Designing a nanobody against a gamma-butyrobetaine hydroxylase-like domain

The target is the gamma-butyrobetaine hydroxylase-like N-terminal domain-containing protein from the Telluria group.

Target sequence: MSIQSISNHPARGMLEIVLDSGASRTLTHATLREGCRCADCTALRRAGTPLQADGAIRLLAVEPVGAYGVQLVFSDRHDRGIYPWIYLEQLSDRAASGPPLP

Starting nanobody, numbered sequentially rather than by an antibody scheme: EVQLVESGGGVVQPGRSLRLSCAASGFTISDHGMHWVRQAPGKGLEWIGNIFRSGGTFYNPSLKSLVTISRDDSTNTLYLQMNSLRAEDTAIYYCARSLIGPDGTVRPGAYDSWGKGTLVTVSS

The predicted pose of the binder on its target:
């Protein structure tokens, strides 16, 4: 299954993901920010100090990176993260199957 | 009408440098994500890198030490600087504009405008 398109909803703090099946998924902007795999964010995780994004974080821009994925630009000025399309799909699958909540 | 015209290709010797240009018309180049893509003979498209609307750049990791993308907003022109050219860099080089739908929707691998390309041949 692969992504057909994505659409940013800044007022709601969500990214909508439409799959080839026509099914729709969402990811919060905070989840996307915490999921950044750039070198700086990877180093923070390796050091045991991963970023915790607050609920006010917003995705300001989505910029295509060829057929590879997208750059995500956040309100904290973080723009070094490139998200492969398969990684966005994996994140959306985790969110859909996420841990039980009260 | 959106148009992109690449130039600066030609035959160069290995180890040399070359700068390609992409003249844009019908839109303001700094308002869009812009890309360089190449196609070697008998191969698929290979994405080289892009320049974001902000002016930041991101490169294909296998090429990042060899290429630099820049733009000149006063002439509405995109550039690709290539250094230390090798025979495997022989390709048709295209510039392309990111497709972002009217509602801000992004689709994998979608560009809305391409140039005709400029041929670079690296040969001794």

None of these binders has been made or assayed, and every structure and binding effect is a computed prediction.

1. Should N50G be made in the starting design, our first reference, recognition of the target is predicted to deteriorate. Asn50, in the binder's CDR2 loop, only grazes target Pro64, and the glycine variant cannot be placed reliably on the target. So light a contact hardly explains the loss, though removing the side chain may leave a gap or loosen the backbone. The swap is dropped.

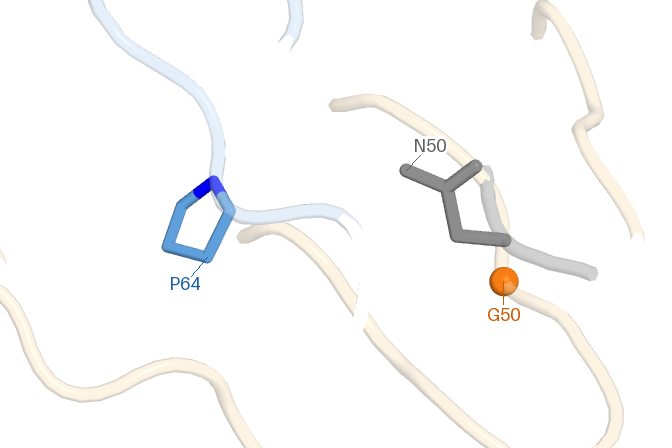
N50G beside target Pro64, with the old side chain in gray, the new residue in orange and the target in blue. Throughout, dashed lines are the polar contacts of just the one model drawn; the text counts only contacts that most of the models share.

2. Versus the reference, the variant with L99F and G109L is predicted to be about as good a binder. Both sites lie in the binder's CDR3, where Leu99 brushes target Pro64 and Gly109 brushes target Gly66 and Ala67. The added hydrophobic bulk brings no evident net gain, and the model leaves its contacts unsettled. The starting design remains the reference.

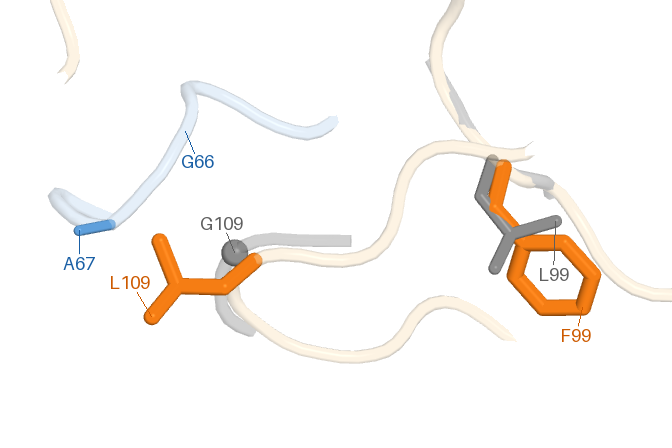
G109L and L99F, with target Gly66 and Ala67.

3. G109N strengthens predicted binding to the target. Where glycine made only glancing contact, binder Asn109 forms a backbone-to-backbone hydrogen bond with target Gly66 and rests against target Ala67. Since the bond uses main-chain atoms, asparagine may help by steadying a suitable loop shape. The binder's framework residues Trp47 and Pro61 also gain contact with target Tyr68. This variant becomes the reference.

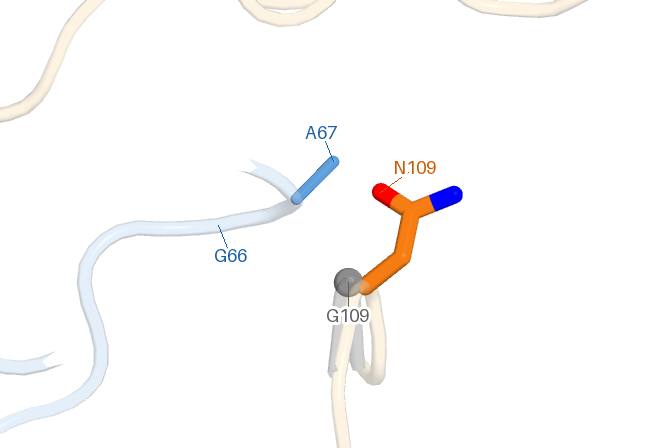
G109N beside target Gly66 and Ala67.

4. What F58I and V106L do together is reduce predicted binding sharply. In the reference, CDR2 Phe58 lies against target Val65, Tyr68 and Ile82, while CDR3 Val106 touches target Pro64 and Trp85 and shares a backbone hydrogen bond with target Ile6. The variant has no dependable placement. Both swaps stay hydrophobic, which suggests that shape matters at one or both sites. Neither is kept.

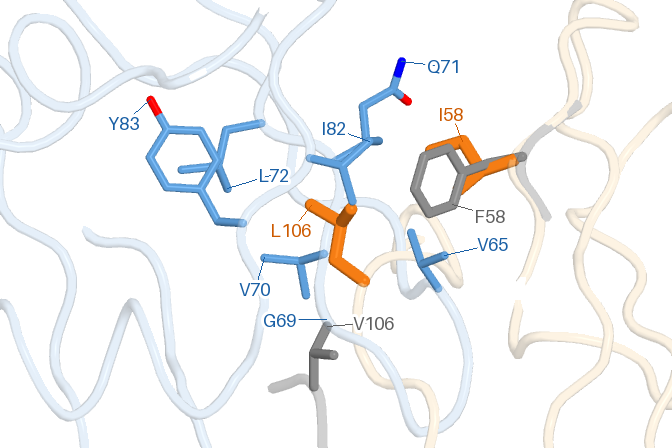
V106L and F58I overlaid on the reference pose, with target residues including Val65, Val70 and Ile82.

5. Should S98H and G104F be made, recognition is expected to deteriorate greatly. These small CDR3 residues sit at the edge of contact, Ser98 near target Pro64 and Gly104 near target Ile6. Rings could crowd the interface, or the loop may need glycine's flexibility, but the modelled complex is too uncertain to decide. The reference stands.

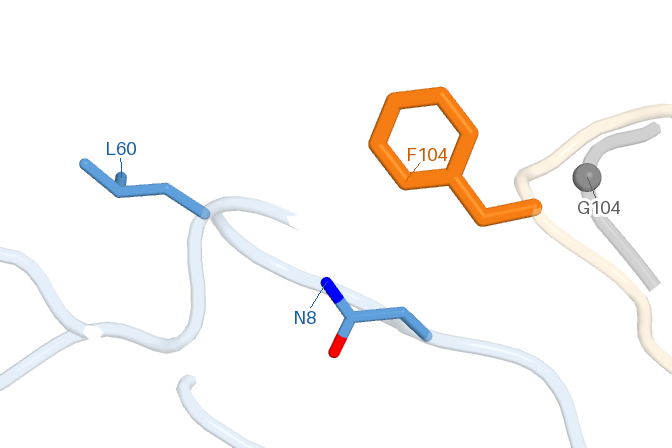
G104F with target Asn8 and Leu60.

6. Versus the reference, the variant with R53N and F58Y is predicted to be much the weaker binder. In CDR2, Arg53 forms a salt bridge with target Glu63, which neutral asparagine cannot reproduce. Tyrosine adds a polar hydroxyl where binder Phe58 meets the largely nonpolar target patch of Val65, Tyr68 and Ile82. Either change could be costly, and the new contacts are unresolved. Both swaps are discarded.

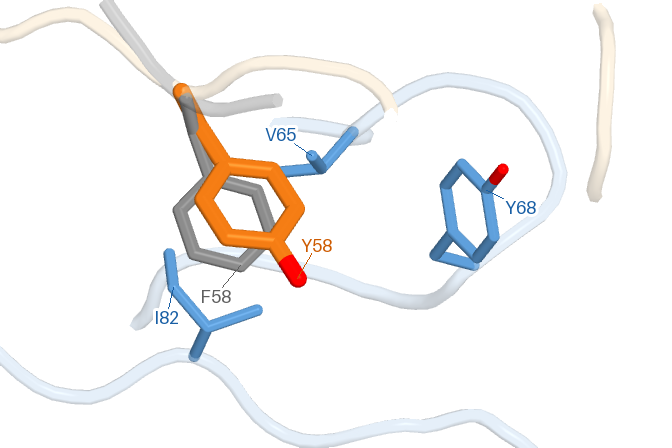
F58Y with target Val65, Tyr68 and Ile82.

7. I29L and N50L together strengthen modelled binding. Binder Asn50 only skimmed target Pro64 and Val65, whereas Leu50 settles against Val65, giving that nonpolar side chain a nonpolar partner. Binder position 29, in CDR1, has no lasting target contact before or after. The contacts point toward N50L, but this round does not separate the two swaps. Both enter the reference, joining G109N.

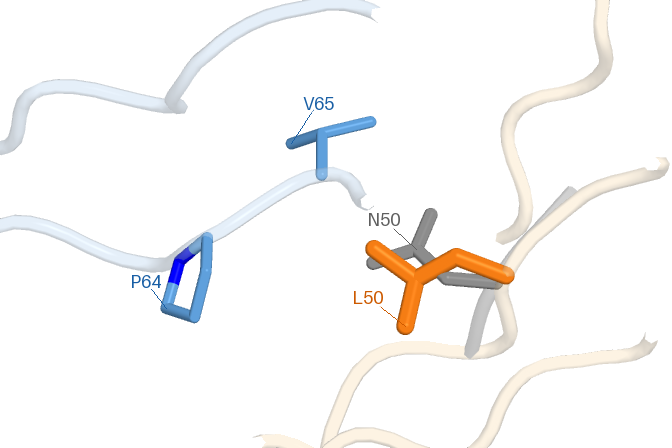
N50L beside target Pro64 and Val65.

8. What I100V does is reduce predicted binding. CDR3 Ile100 leans on target Pro64, and so does the valine that replaces it. Valine is one carbon smaller and plausibly covers the proline ring less fully. Binder Phe52 picks up a contact with target Ile82, but this apparently does not compensate. The reference keeps Ile100.

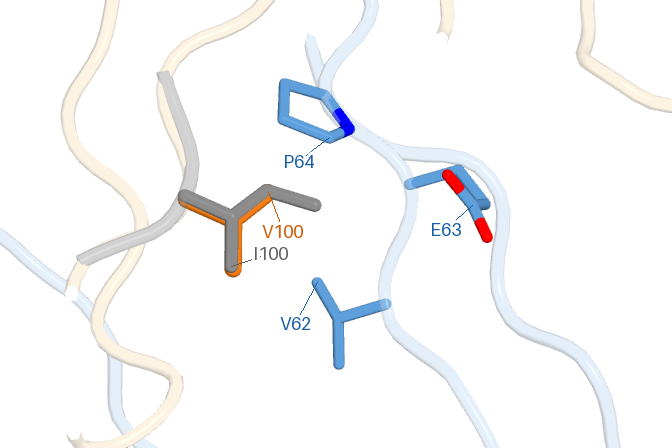
I100V with target Val62, Glu63 and Pro64.

9. Should F52T and I100F be made, recognition is predicted to deteriorate severely. Threonine removes the broad ring that CDR2 Phe52 lays against target Val65 and Gln71, while phenylalanine adds bulk where binder Ile100 meets target Pro64. No trustworthy pose emerges, so a gap at one site and crowding at the other are only possibilities. The reference is unchanged.

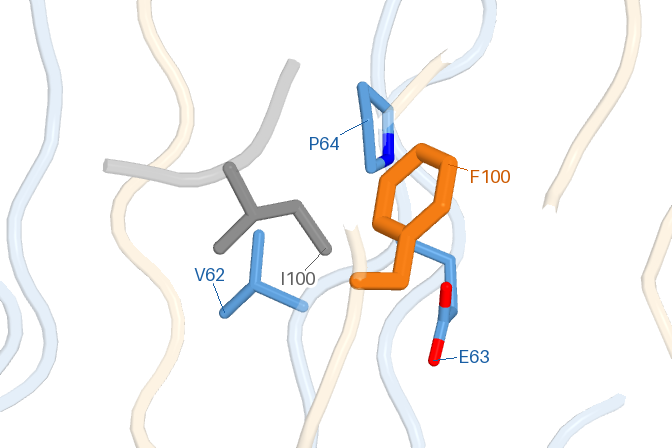
I100F overlaid on the reference pose, with target Val62, Glu63 and Pro64.

10. Versus the reference, the variant with L50F and T105Y is expected to bind far more weakly. Binder Leu50 sits against target Val65, and CDR3 Thr105 hydrogen-bonds to target Ser7. Phenylalanine may be too large for the first site, and tyrosine holds its hydroxyl much farther from the backbone than threonine does. The variant's position is too doubtful to confirm either idea, and the pair is dropped.

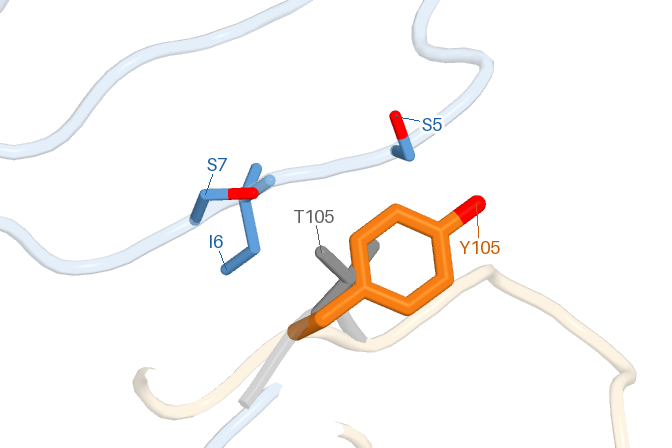
T105Y with target Ser5, Ile6 and Ser7.

11. H35L and F52H together greatly weaken predicted binding. The binder's His35, in CDR1, and Phe52 both touch target Val65, and Phe52 also reaches target Gln71. Leucine replaces a flat polar ring with a branched hydrocarbon, while histidine is smaller and more polar than phenylalanine. The fit around Val65 may suffer, although the new arrangement cannot be read reliably. Neither swap goes forward.

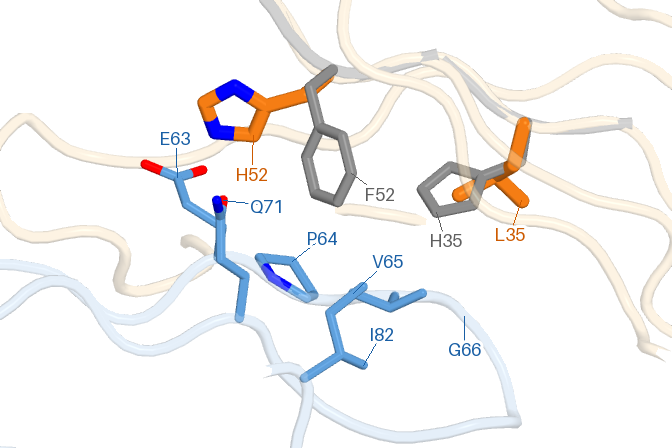
F52H and H35L overlaid on the reference pose, with target residues including Val65, Gln71 and Ile82.

12. What R53Y and L99F do is cut predicted binding steeply. Tyrosine lacks the charge that pairs binder Arg53 with target Glu63, and phenylalanine enlarges binder Leu99, which scarcely reaches target Pro64. The variant finds no convincing pose. Suspicion falls on the lost charge, since L99F was tolerated in round 2, but there it had a different partner swap and background. The reference holds.

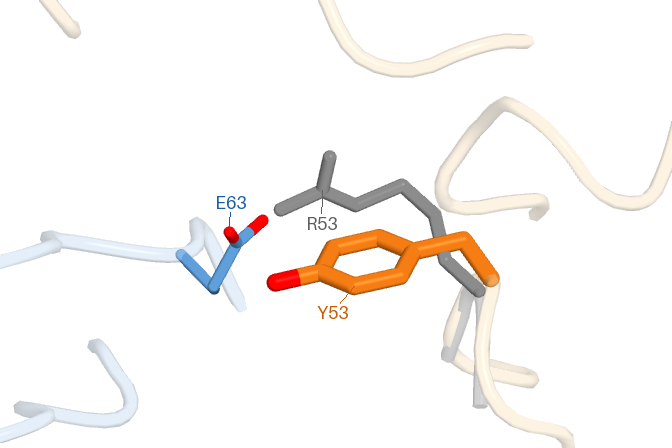
R53Y overlaid on the reference pose, with target Glu63.

13. Should I100F and V106D be made, recognition is expected to deteriorate drastically. Binder Ile100 touches target Pro64, and binder Val106 nestles among target Val62, Pro64 and Trp85 while its backbone bonds to target Ile6. Burying aspartate's charge in such nonpolar surroundings is usually costly. However, the variant's geometry is uncertain, and I100F also figured in the large loss of round 9. Both swaps are set aside.

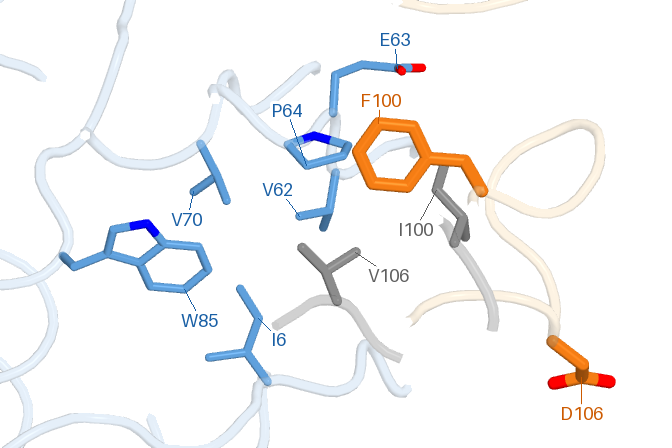
V106D and I100F overlaid on the reference pose, with target residues including Ile6, Val62, Pro64 and Trp85.

14. Versus the reference, the variant with L29I and S98D is predicted to be the weaker binder. Binder Asp98 makes fuller contact with target Pro64 than serine did, but it brings a negative charge close to target Glu63, so repulsion is a likely cause. Binder position 29 still has no steady target contact, although undoing the round 7 swap could act indirectly. The reference retains Leu29 and Ser98.

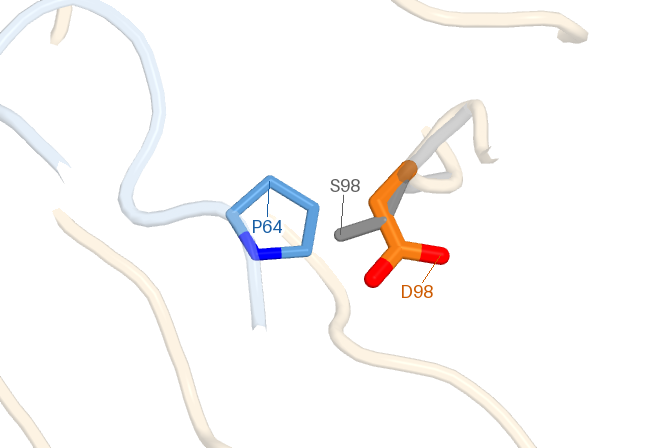
S98D beside target Pro64.

15. R53K and G101L together strengthen computed binding. Binder Lys53 preserves the salt bridge to target Glu63, while CDR3 position 101 makes no persistent target contact as either glycine or leucine. Binder Val106 gains packing against target Ile6 and loses it against target Trp85, which hints at a shift in the loop. These contacts do not clearly explain the gain or assign it to one swap. Both join the reference.

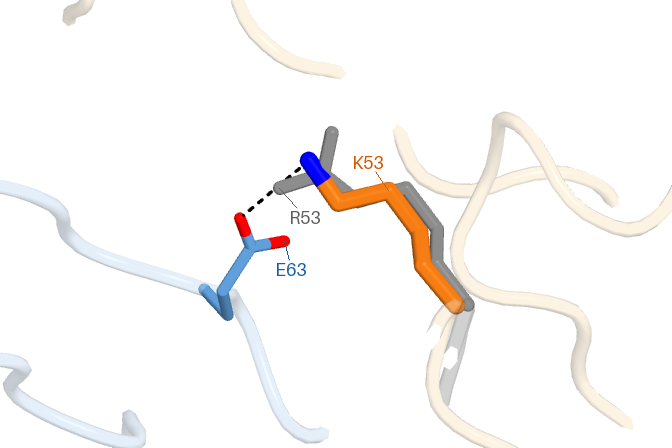
R53K beside target Glu63.

16. What I100L and G104P do is reduce expected binding by a wide margin. Leucine moves the side-chain branch where binder Ile100 meets target Pro64. Proline restricts the backbone at binder Gly104, which lightly touches target Ile6. As in round 5, a need for glycine would fit, but both rounds carry a second swap and neither yields a reliable complex. The reference stays as it is.

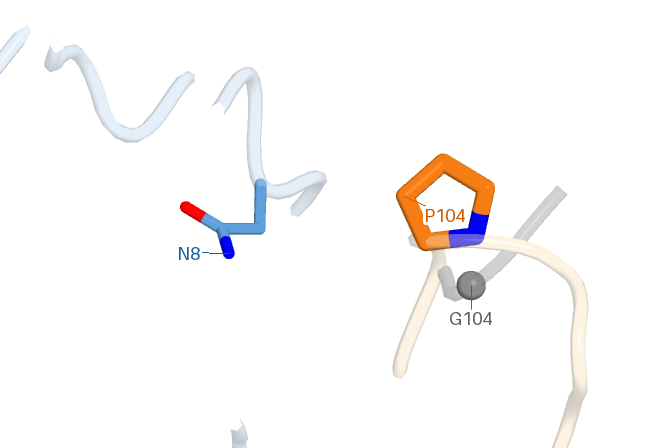
G104P with target Asn8.

17. Should F52I and P108N be made, recognition is predicted to deteriorate sharply. Binder Phe52 now spans target Val65, Gln71 and Ile82, and CDR3 Pro108 lies against target Trp85. Isoleucine offers no aromatic face, and asparagine gives up both proline's rigidity and its nonpolar ring. Either loss could matter, but the variant's contacts cannot be established. Neither swap is adopted.

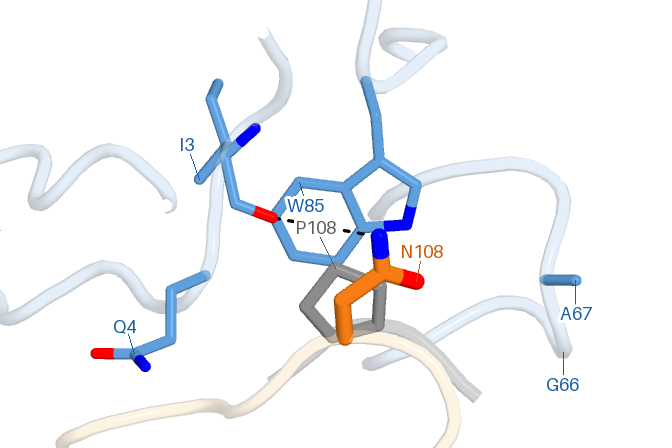
P108N with target Ile3, Gln4, Gly66, Ala67 and Trp85.

18. Versus the reference, the variant with S98L and N109S is predicted to be a far weaker binder. Leucine may crowd the spot where binder Ser98 just reaches target Pro64. Serine could in principle keep the backbone bond from binder Asn109 to target Gly66, but might not preserve the loop shape or the contact with target Ala67. Without a secure pose, the cause stays open. The pair is dropped.

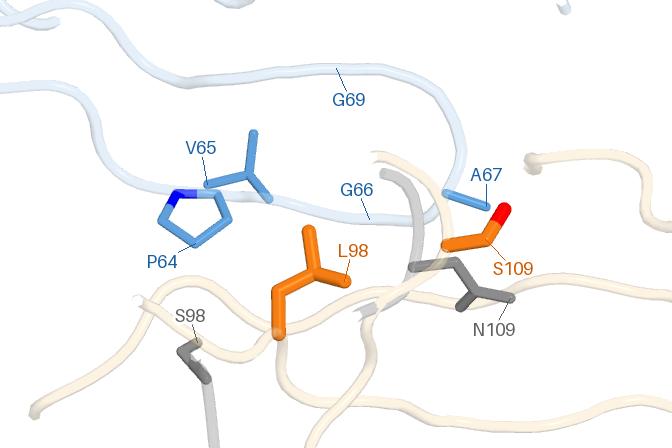
N109S and S98L, with target residues including Pro64, Gly66 and Ala67.

The best design is the reference from round 15, which carries I29L, N50L, R53K, G101L and G109N. It is predicted to bind far better than the starting nanobody, and its interface is modelled with moderate confidence.

Final sequence: EVQLVESGGGVVQPGRSLRLSCAASGFTLSDHGMHWVRQAPGKGLEWIGLIFKSGGTFYNPSLKSLVTISRDDSTNTLYLQMNSLRAEDTAIYYCARSLILPDGTVRPNAYDSWGKGTLVTVSS

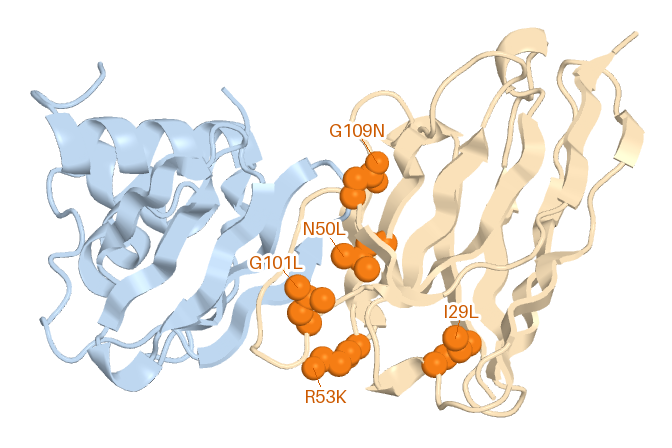
The whole final complex, with the target in pale blue, the binder in pale orange and the side chains that differ from the start as orange spheres.

The predictions favor a binder that fits closely around the target stretch from Pro64 to Tyr68, mostly with nonpolar and aromatic side chains. Binder His35, Trp47, Leu50 and Phe52 surround target Val65, while binder Ile100 and Val106 cover target Pro64. Binder Trp47, Phe58 and Pro61 meet target Tyr68, and the binder's Phe52 and Phe58 also reach target Ile82. In CDR3, Arg107, Pro108 and Tyr111 lie against target Ser5, Trp85 and Gly66, respectively.

Among polar contacts, they favor a positive side chain at binder position 53 facing target Glu63, a short hydroxyl-bearing one at 105 facing target Ser7, and a CDR3 whose backbone bonds to target Ile6 and Gly66 through Val106 and Asn109. Asparagine at 109 is the only gain traced to a single swap.

The predictions argue against trimming binder position 50 to glycine or 100 to valine. Paired swaps suggest, less firmly, avoiding negative charge at 98 or 106, a neutral residue at 53, extra bulk at 98, aromatic rings at 50, 100 or 105, and replacement of Phe52, Phe58, Gly104 or Pro108. On this surface, a side chain seems to need a matching size and shape as well as suitable chemistry.